Interviewer: What chemical problem does this site on bacterial acyl carrier protein pose?

Designer: Exposed hydrophobic side chains sit among acidic ones on a largely helical surface, so a binder must cover greasy patches while accommodating nearby charge. All structures and binding outcomes here are computed rather than measured.

Interviewer: The target sequence is: MPTLFERVRDVIVAQLKVKPEEVTPESHLIDDLRADSLDIVDLTIALEEAFSGDAEFEITEEDAENIRTVQDIIDFLREKGVPGD

The starting antibody Fv is: VH: EVQLVQSGAEVKKPGESLKISCKGSGYNFSDDIIGWVRQMPGKGLEWMGYIELDFSIIRYSEKFKVQVTISADKSISTAYLQWSSLKASDTAMYYCARIYFSFDRGYYYDVWGQGTLVTVSS VL: DIVMTQTPLSLSVTPGQPASISCRSSQSLVRSRGITLLHWYLQKPGQSPQLLIYEASKRHSGVPDRFSGSGSGTDFTLKISRVEAEDVGVYYCMQMLQIPPTFGQGTKVEIK

The two are predicted to dock like this:
């Protein structure tokens, strides 16, 4: 039974090719995890797919502009109805 | 109108260094992602890598990762492709191209430079 | 890497006749949201490549409507309804779903 953070970390690790230990709630996607603009689009798609069983949502361009850290992803998913923690 | 203008043809000897350029003109070049594509004589197209100028983020094809350096000077809207030591097998046409992307539509090369012919011979 | 395979590699066409080029990918090029990251380029003799079709079926600005793209998943087709002299060159399919982006081998189209 992985936590919401653990589920999000696994998606980030797979998409950004970073080590799991680099991913903390405080990690900045661009500054700390070195995501480029194409990576951000791919990550939003992967998040939609990974959590489609929990809630129906799309991550808009406006949403993505407001998502800077891993914690921002967690907060967004909770607002969309993904259960966690 | 977005245009990519590349530096002129080069004739070099093995072991020499070379830096070729791709200068963009048009709107906000700082949002551009500029890719490099090689075409060996009589052959197809090979992706080499790209640079995203806004974040100075560079991605390489594994084949070219140790052979070339991609860089840019955002202040003059110019991307570069550089060799520290040319080989005869580097003889090819080199294109730069802009990657168009949008959040909802995907990505593709929409604007190409005219190409820079690099000839490396002893 | 995603392998892109074009057939035929060479095509000789009587002016005014149709032409068809096939492109097959080693895996599906459809991402979520239904976007297909398969594109077609034409390289005319002595010129740089130019975009013809993006997202499998959408014509780029200024491309004549005799060019059409179709297909989904792993199998894609570029059709020219009536080949003209200006259509000669090498046609490439390209995927941009994954890094590295990869091209097909190219299909040389000539007028006989």
């Amino acid at each position: 039974m992985p936590t919401l953070f653990e589920r999000v970390r696994d998606v980030i690790v797979a998409q950004l090719k970073v080590k799991p230990e680099e991913v903390t709630p405080e990690s900045h996607l661009i500054d700390d995890l070195r995501a480029d603009s194409l990576d951000i689009v791919d990550l939003t798609i992967a998040l939609e797919e990974a959590f489609s069983g929990d809630a129906e949502f799309e991550i808009t361009e406006e949403d993505a502009e407001n998502i800077r850290t891993v914690q921002d992803i967690i907060d967004f998913l909770r607002e969309k109805g993904v259960p966690g923690d | 109108e977005v245009q990519l203008v590349q530096s002129g043809a080069e004739v070099k000897k093995p072991g020499e260094s070379l830096k070729i350029s791709c200068k963009g003109s048009g709107y906000n070049f700082s949002d551009d992602i500029i890719g490099w594509v090689r075409q060996m004589p009589g052959k197809g197209l090979e992706w080499m890598g790209y640079i995203e100028l806004d974040f100075s983020i560079i991605r390489y094809s594994e084949k070219f990762k140790v052979q070339v350096t991609i860089s840019a000077d955002k202040s003059i809207s110019t991307a570069y492709l550089q060799w520290s030591s040319l080989k005869a097998s580097d003889t090819a046409m080199y294109y730069c191209a802009r990657i168009y992307f949008s959040f909802d539509r995907g990505y593709y090369y929409d604007v190409w430079g005219q190409g820079t012919l690099v000839t490396v011979s002893s | 890497d995603i392998v892109m395979t074009q057939t035929p590699l060479s095509l000789s066409v009587t002016p005014g006749q149709p032409a068809s080029i096939s492109c097959r990918s080693s895996q599906s090029l459809v991402r979520s949201r239904g976007i297909t990251l398969l594109h077609w380029y034409l390289q005319k003799p002595g010129q740089s490549p130019q975009l013809l079709i993006y997202e499998a079926s959408k014509r780029h600005s200024g491309v004549p409507d005799r060019f059409s793209g179709s297909g989904s998943g792993t199998d894609f087709t570029l059709k020219i309804s009536r080949v003209e002299a200006e259509d000669v060159g090498v046609y490439y399919c390209m995927q941009m779903l994954q890094i590295p982006p990869t091209f097909g081998q190219g299909t040389k189209v000539e007028i006989k």

Numbering runs sequentially along each chain. HC and LC mark the binder's heavy and light chains, and unmarked residues are the target's. What does HC F103L do?

Designer: HC F103, in CDR-H3, touches V41, T44, T60, E61 and A64. With leucine, predicted binding is about the same, so the parent sequence, our running best, stays. Leucine keeps V41, T44 and E61, and its backbone hydrogen-bonds to E61, perhaps offsetting the lost contacts.

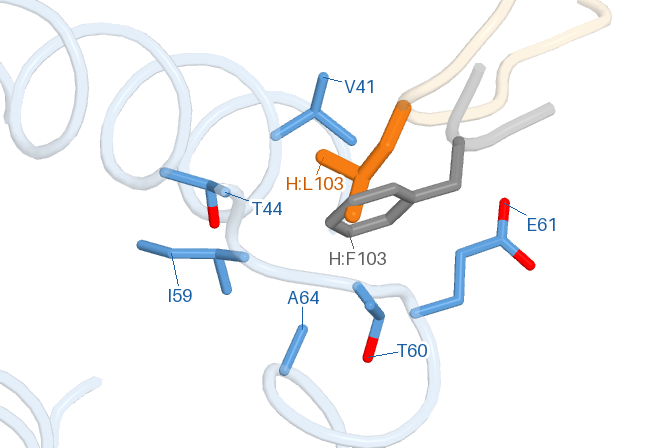
HC F103L near V41, T44 and E61, with the old side chain gray, the new one orange and target residues blue. The close-ups each come from a single predicted structure, whose polar contacts are dashed; only those that persist from model to model count as bonds in the text.

Interviewer: And LC S32L, in CDR-L1?

Designer: The serine rests against E49. The variant scores level with the parent sequence and is set aside. Leucine also reaches I45, apparently to little effect.

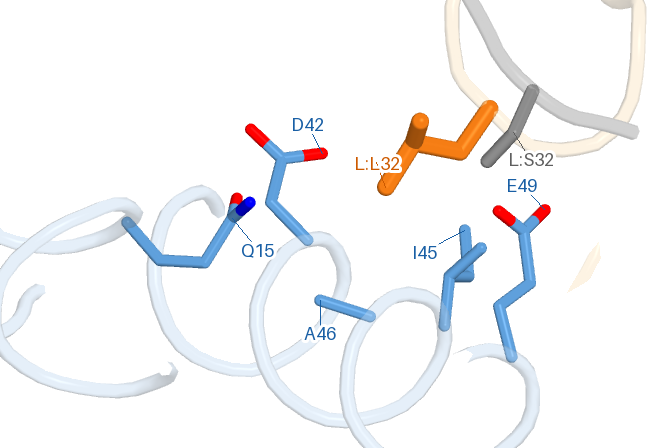
LC S32L near I45 and E49, with the old binder laid onto the new pose.

Interviewer: What about HC F55D, in CDR-H2?

Designer: The ring lies against I30. Predicted binding is essentially unchanged. Aspartate only grazes I30 and A35, suggesting that the ring's contact contributes little.

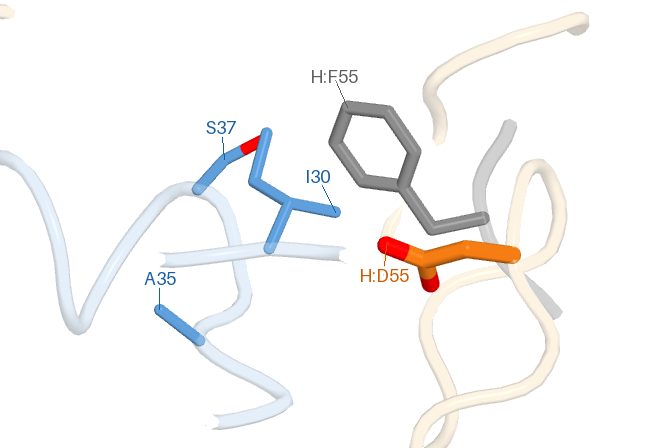
HC F55D with I30, A35 and S37.

Interviewer: How does HC I57K fare in that loop?

Designer: The isoleucine contacts D36. The prediction comes out about even. Lysine still touches D36 but forms no salt bridge, which may be why its charge brings nothing.

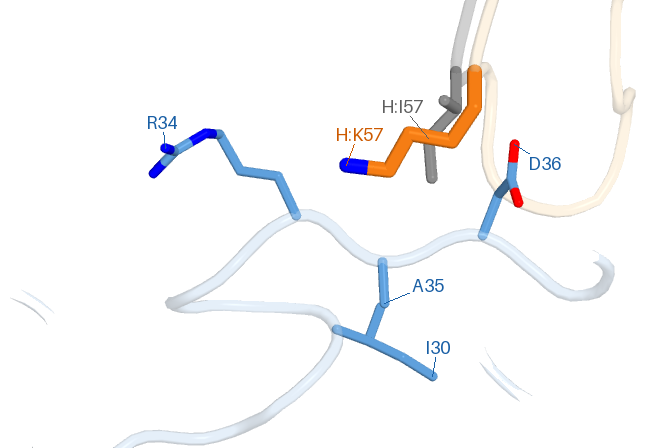
HC I57K beside R34, A35 and D36.

Interviewer: And HC E52D?

Designer: This CDR-H2 glutamate hydrogen-bonds to the side chain and backbone of S37, close to the like charge of D36. Predicted binding is stronger with aspartate, and this becomes the parent sequence. The hydrogen bonds and the nearby charge remain, while HC F55 gains contact with S37, HC I99 with L38 and HC F103 with I40. The shorter side chain may let its neighbors settle closer, although some contacts with I59 and T60 go.

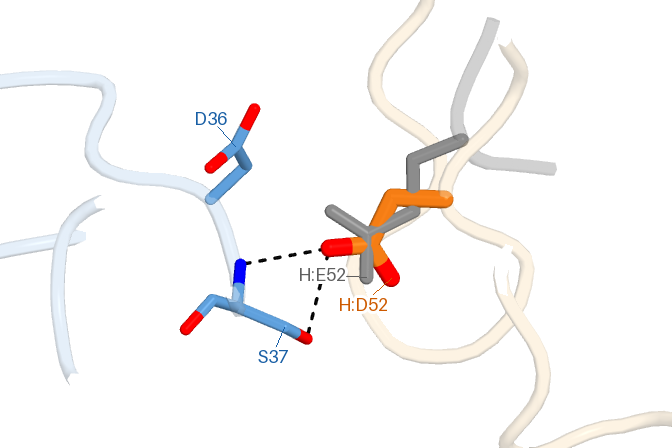
HC E52D beside D36 and S37.

Interviewer: What happens with HC F101S?

Designer: HC F101, in CDR-H3, covers S37, L38 and V41. The variant comes out behind in the prediction. Serine only brushes L38, so the likely cost is lost hydrophobic cover, which new light-chain contacts do not repay.

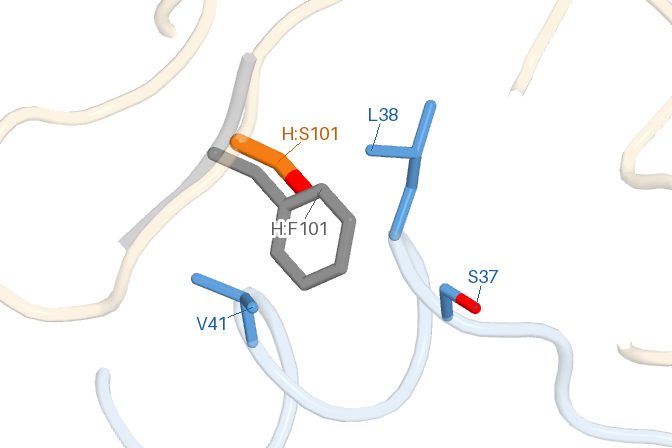
HC F101S with S37, L38 and V41.

Interviewer: What does HC I57R give?

Designer: The isoleucine still sits against D36. Predicted binding holds about steady, so isoleucine stays. Arginine touches D36 and R34 and hydrogen-bonds to the R34 backbone, but LC R31 loses a salt bridge with D42, possibly cancelling the gain.

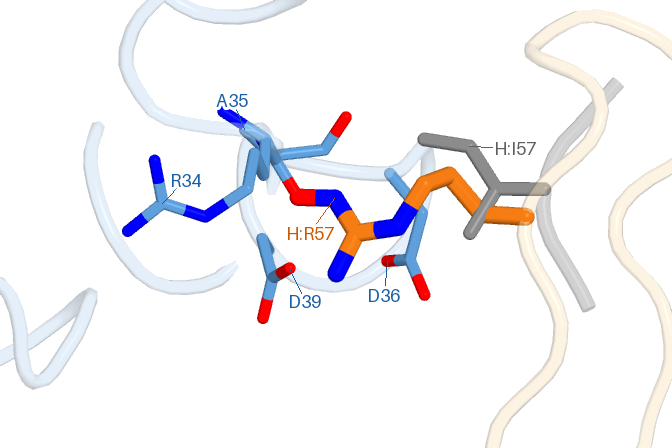
HC I57R near R34, D36 and D39.

Interviewer: And HC I33E, in CDR-H1?

Designer: That isoleucine leans on L38. The variant is predicted to bind more weakly. Its pose is too uncertain to describe contacts, but a charge against a hydrophobic leucine is plausibly unfavorable.

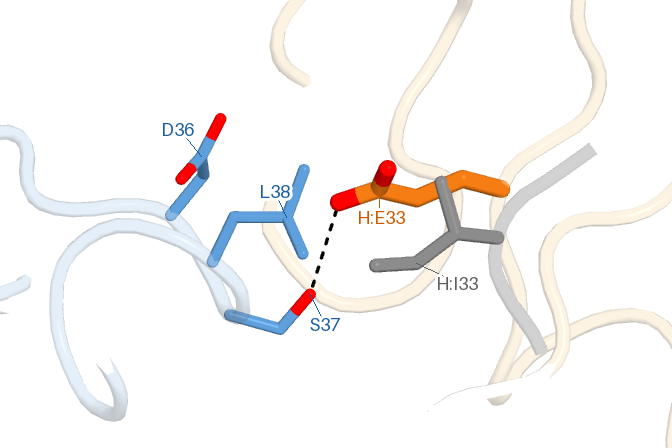
HC I33E with D36, S37 and L38.

Interviewer: How about HC F103M?

Designer: The ring now meets I40, V41, T44, E61 and A64. Methionine scores about even and is not kept. It retains only E61, which suggests that the ring's broad contact is dispensable.

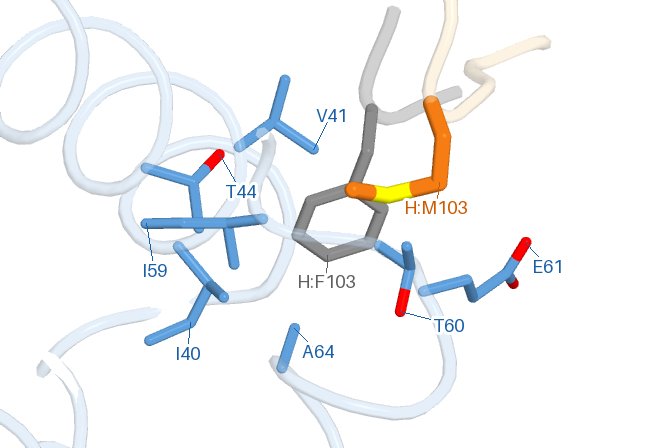
HC F103M near I40, V41, T44, E61 and A64.

Interviewer: What does HC D52Q do?

Designer: The aspartate hydrogen-bonds to S37, next to D36. Predicted binding is weaker with glutamine. It keeps those bonds and removes the like charge, yet HC F55 loses contact with D36 and S37. A compact fit seems to matter more than relieving repulsion.

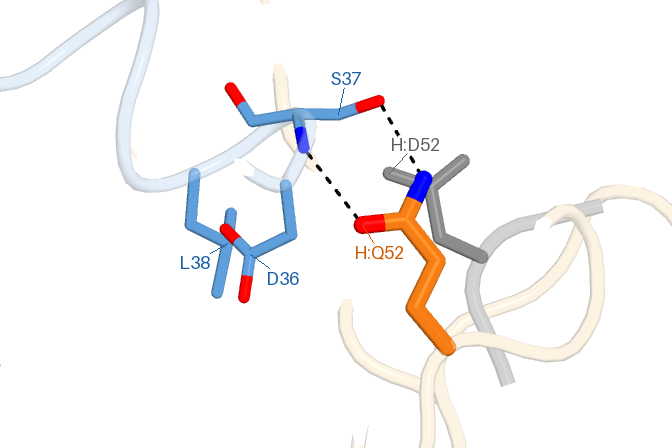
HC D52Q beside D36, S37 and L38.

Interviewer: And HC D52K?

Designer: This replaces the same partner of S37 with a positive charge near D36. It comes out far behind in the prediction, and aspartate stays. No reliable pose emerges, but lysine is long and cannot accept hydrogen bonds, so it probably suits S37 poorly.

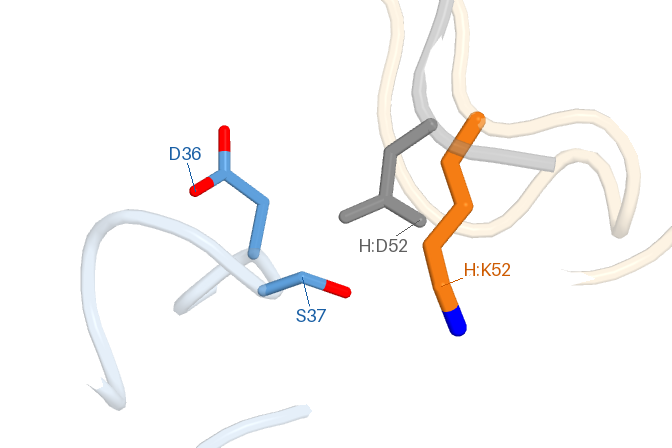
HC D52K near D36 and S37, with the variant laid onto the earlier design's pose.

Interviewer: What about HC Y50K, also in CDR-H2?

Designer: The tyrosine hydrogen-bonds to D36 and touches L38. Predicted binding is much the same, so tyrosine remains. Lysine forms a salt bridge with D36 while HC R59 loses its own, which looks like an even trade.

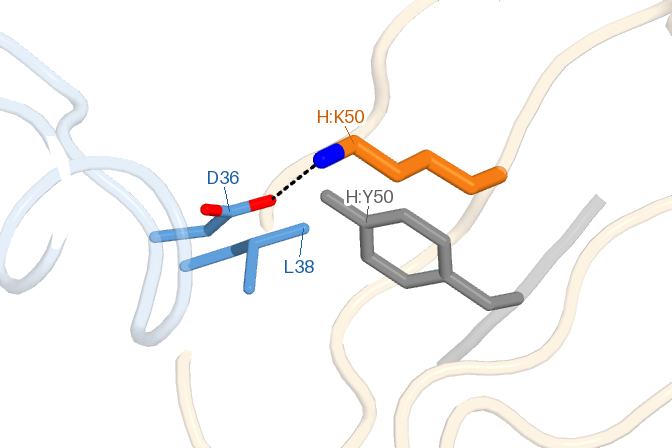
HC Y50K with D36 and L38.

Interviewer: How does HC F101I fare?

Designer: The ring lies over S37, L38 and V41. This variant is predicted to bind far more tightly and becomes the parent sequence. Isoleucine keeps L38 and V41. HC R105 now meets V41 and I45 and hydrogen-bonds to T44, while HC F103 leaves I40, V41 and T44. A smaller, branched hydrophobe may preserve the cover while letting the loop rearrange.

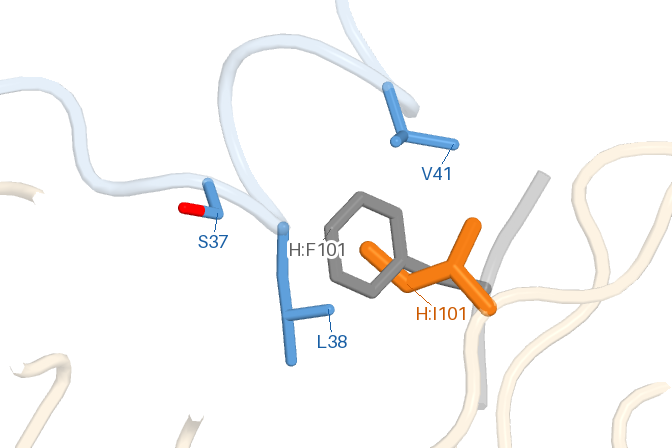
HC F101I with S37, L38 and V41.

Interviewer: And HC I101D?

Designer: The isoleucine sits against L38 and V41. In the prediction, aspartate scores far below the parent sequence. It hydrogen-bonds to S37 but gives up those hydrophobic contacts. HC I99 also loses L38, and HC R105 its salt bridge with E48. As with serine, a polar group seems ill suited to this patch.

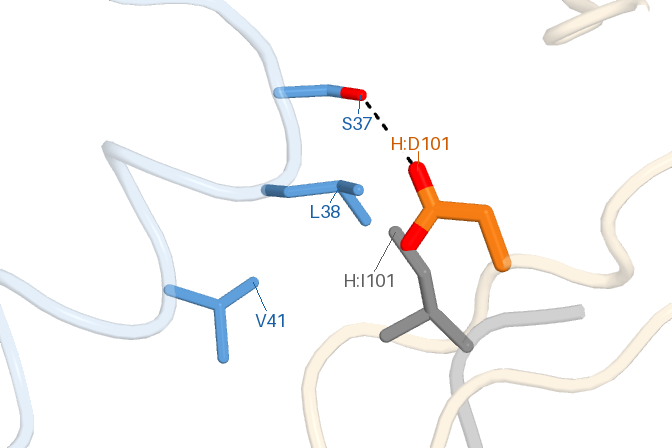
HC I101D with S37, L38 and V41.

Interviewer: What happens with HC D54K?

Designer: This CDR-H2 aspartate hardly reaches S37. Lysine comes out ahead in the prediction and is carried forward. It forms a salt bridge with E65, and that pairing is the likely benefit.

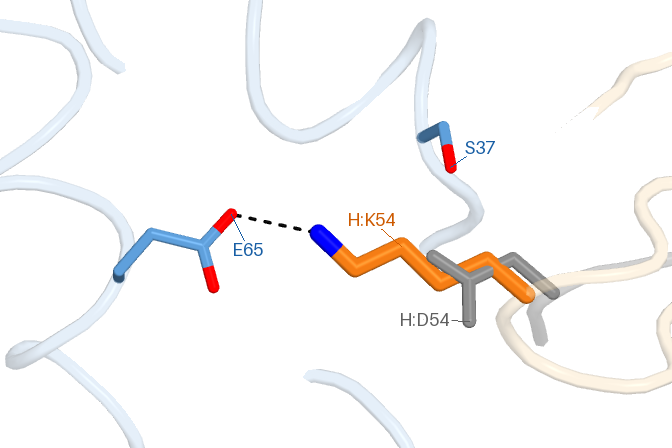
HC D54K near S37 and E65.

Interviewer: Which design ranks highest overall?

Designer: The one carrying HC E52D/D54K/F101I. Its predicted binding is far stronger than the starting design's, and its interface is modelled with confidence. Its sequence is: VH: EVQLVQSGAEVKKPGESLKISCKGSGYNFSDDIIGWVRQMPGKGLEWMGYIDLKFSIIRYSEKFKVQVTISADKSISTAYLQWSSLKASDTAMYYCARIYISFDRGYYYDVWGQGTLVTVSS VL: DIVMTQTPLSLSVTPGQPASISCRSSQSLVRSRGITLLHWYLQKPGQSPQLLIYEASKRHSGVPDRFSGSGSGTDFTLKISRVEAEDVGVYYCMQMLQIPPTFGQGTKVEIK

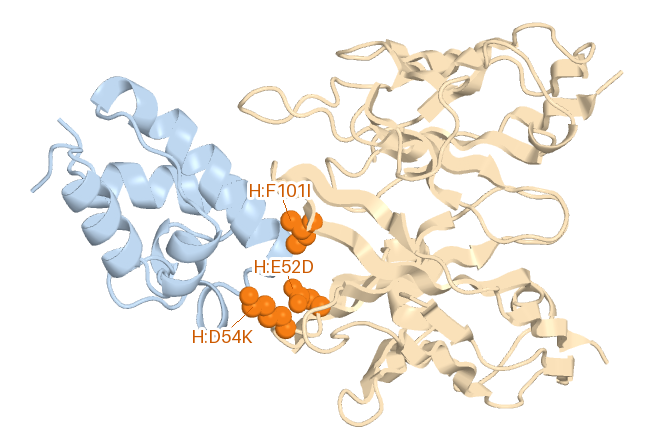
The final complex, with the target pale blue, the binder pale orange and the side chains of HC E52D/D54K/F101I as orange spheres.

Interviewer: So what does this target want from a binder?

Designer: The predictions favor hydrophobic cover over L38 and V41, with isoleucine at HC 33 and HC 101, alongside HC I99 and HC Y107. At HC 52 they favor a short hydrogen-bond acceptor, aspartate, facing S37. Around that center, they favor lysine at HC 54 facing E65. Other modelled salt bridges join HC R59 to D36 and D39, LC R31 to D42, and HC R105 and LC R33 to E48, though no variant tests those arginines directly.

The changes at HC 50, 55, 57 and 103 and at LC 32 make little predicted difference. The predictions disfavor serine or aspartate at HC 101, glutamate at HC 33, and longer side chains at HC 52, especially lysine. Even on this acidic surface, the value of a positive charge depends on where it sits.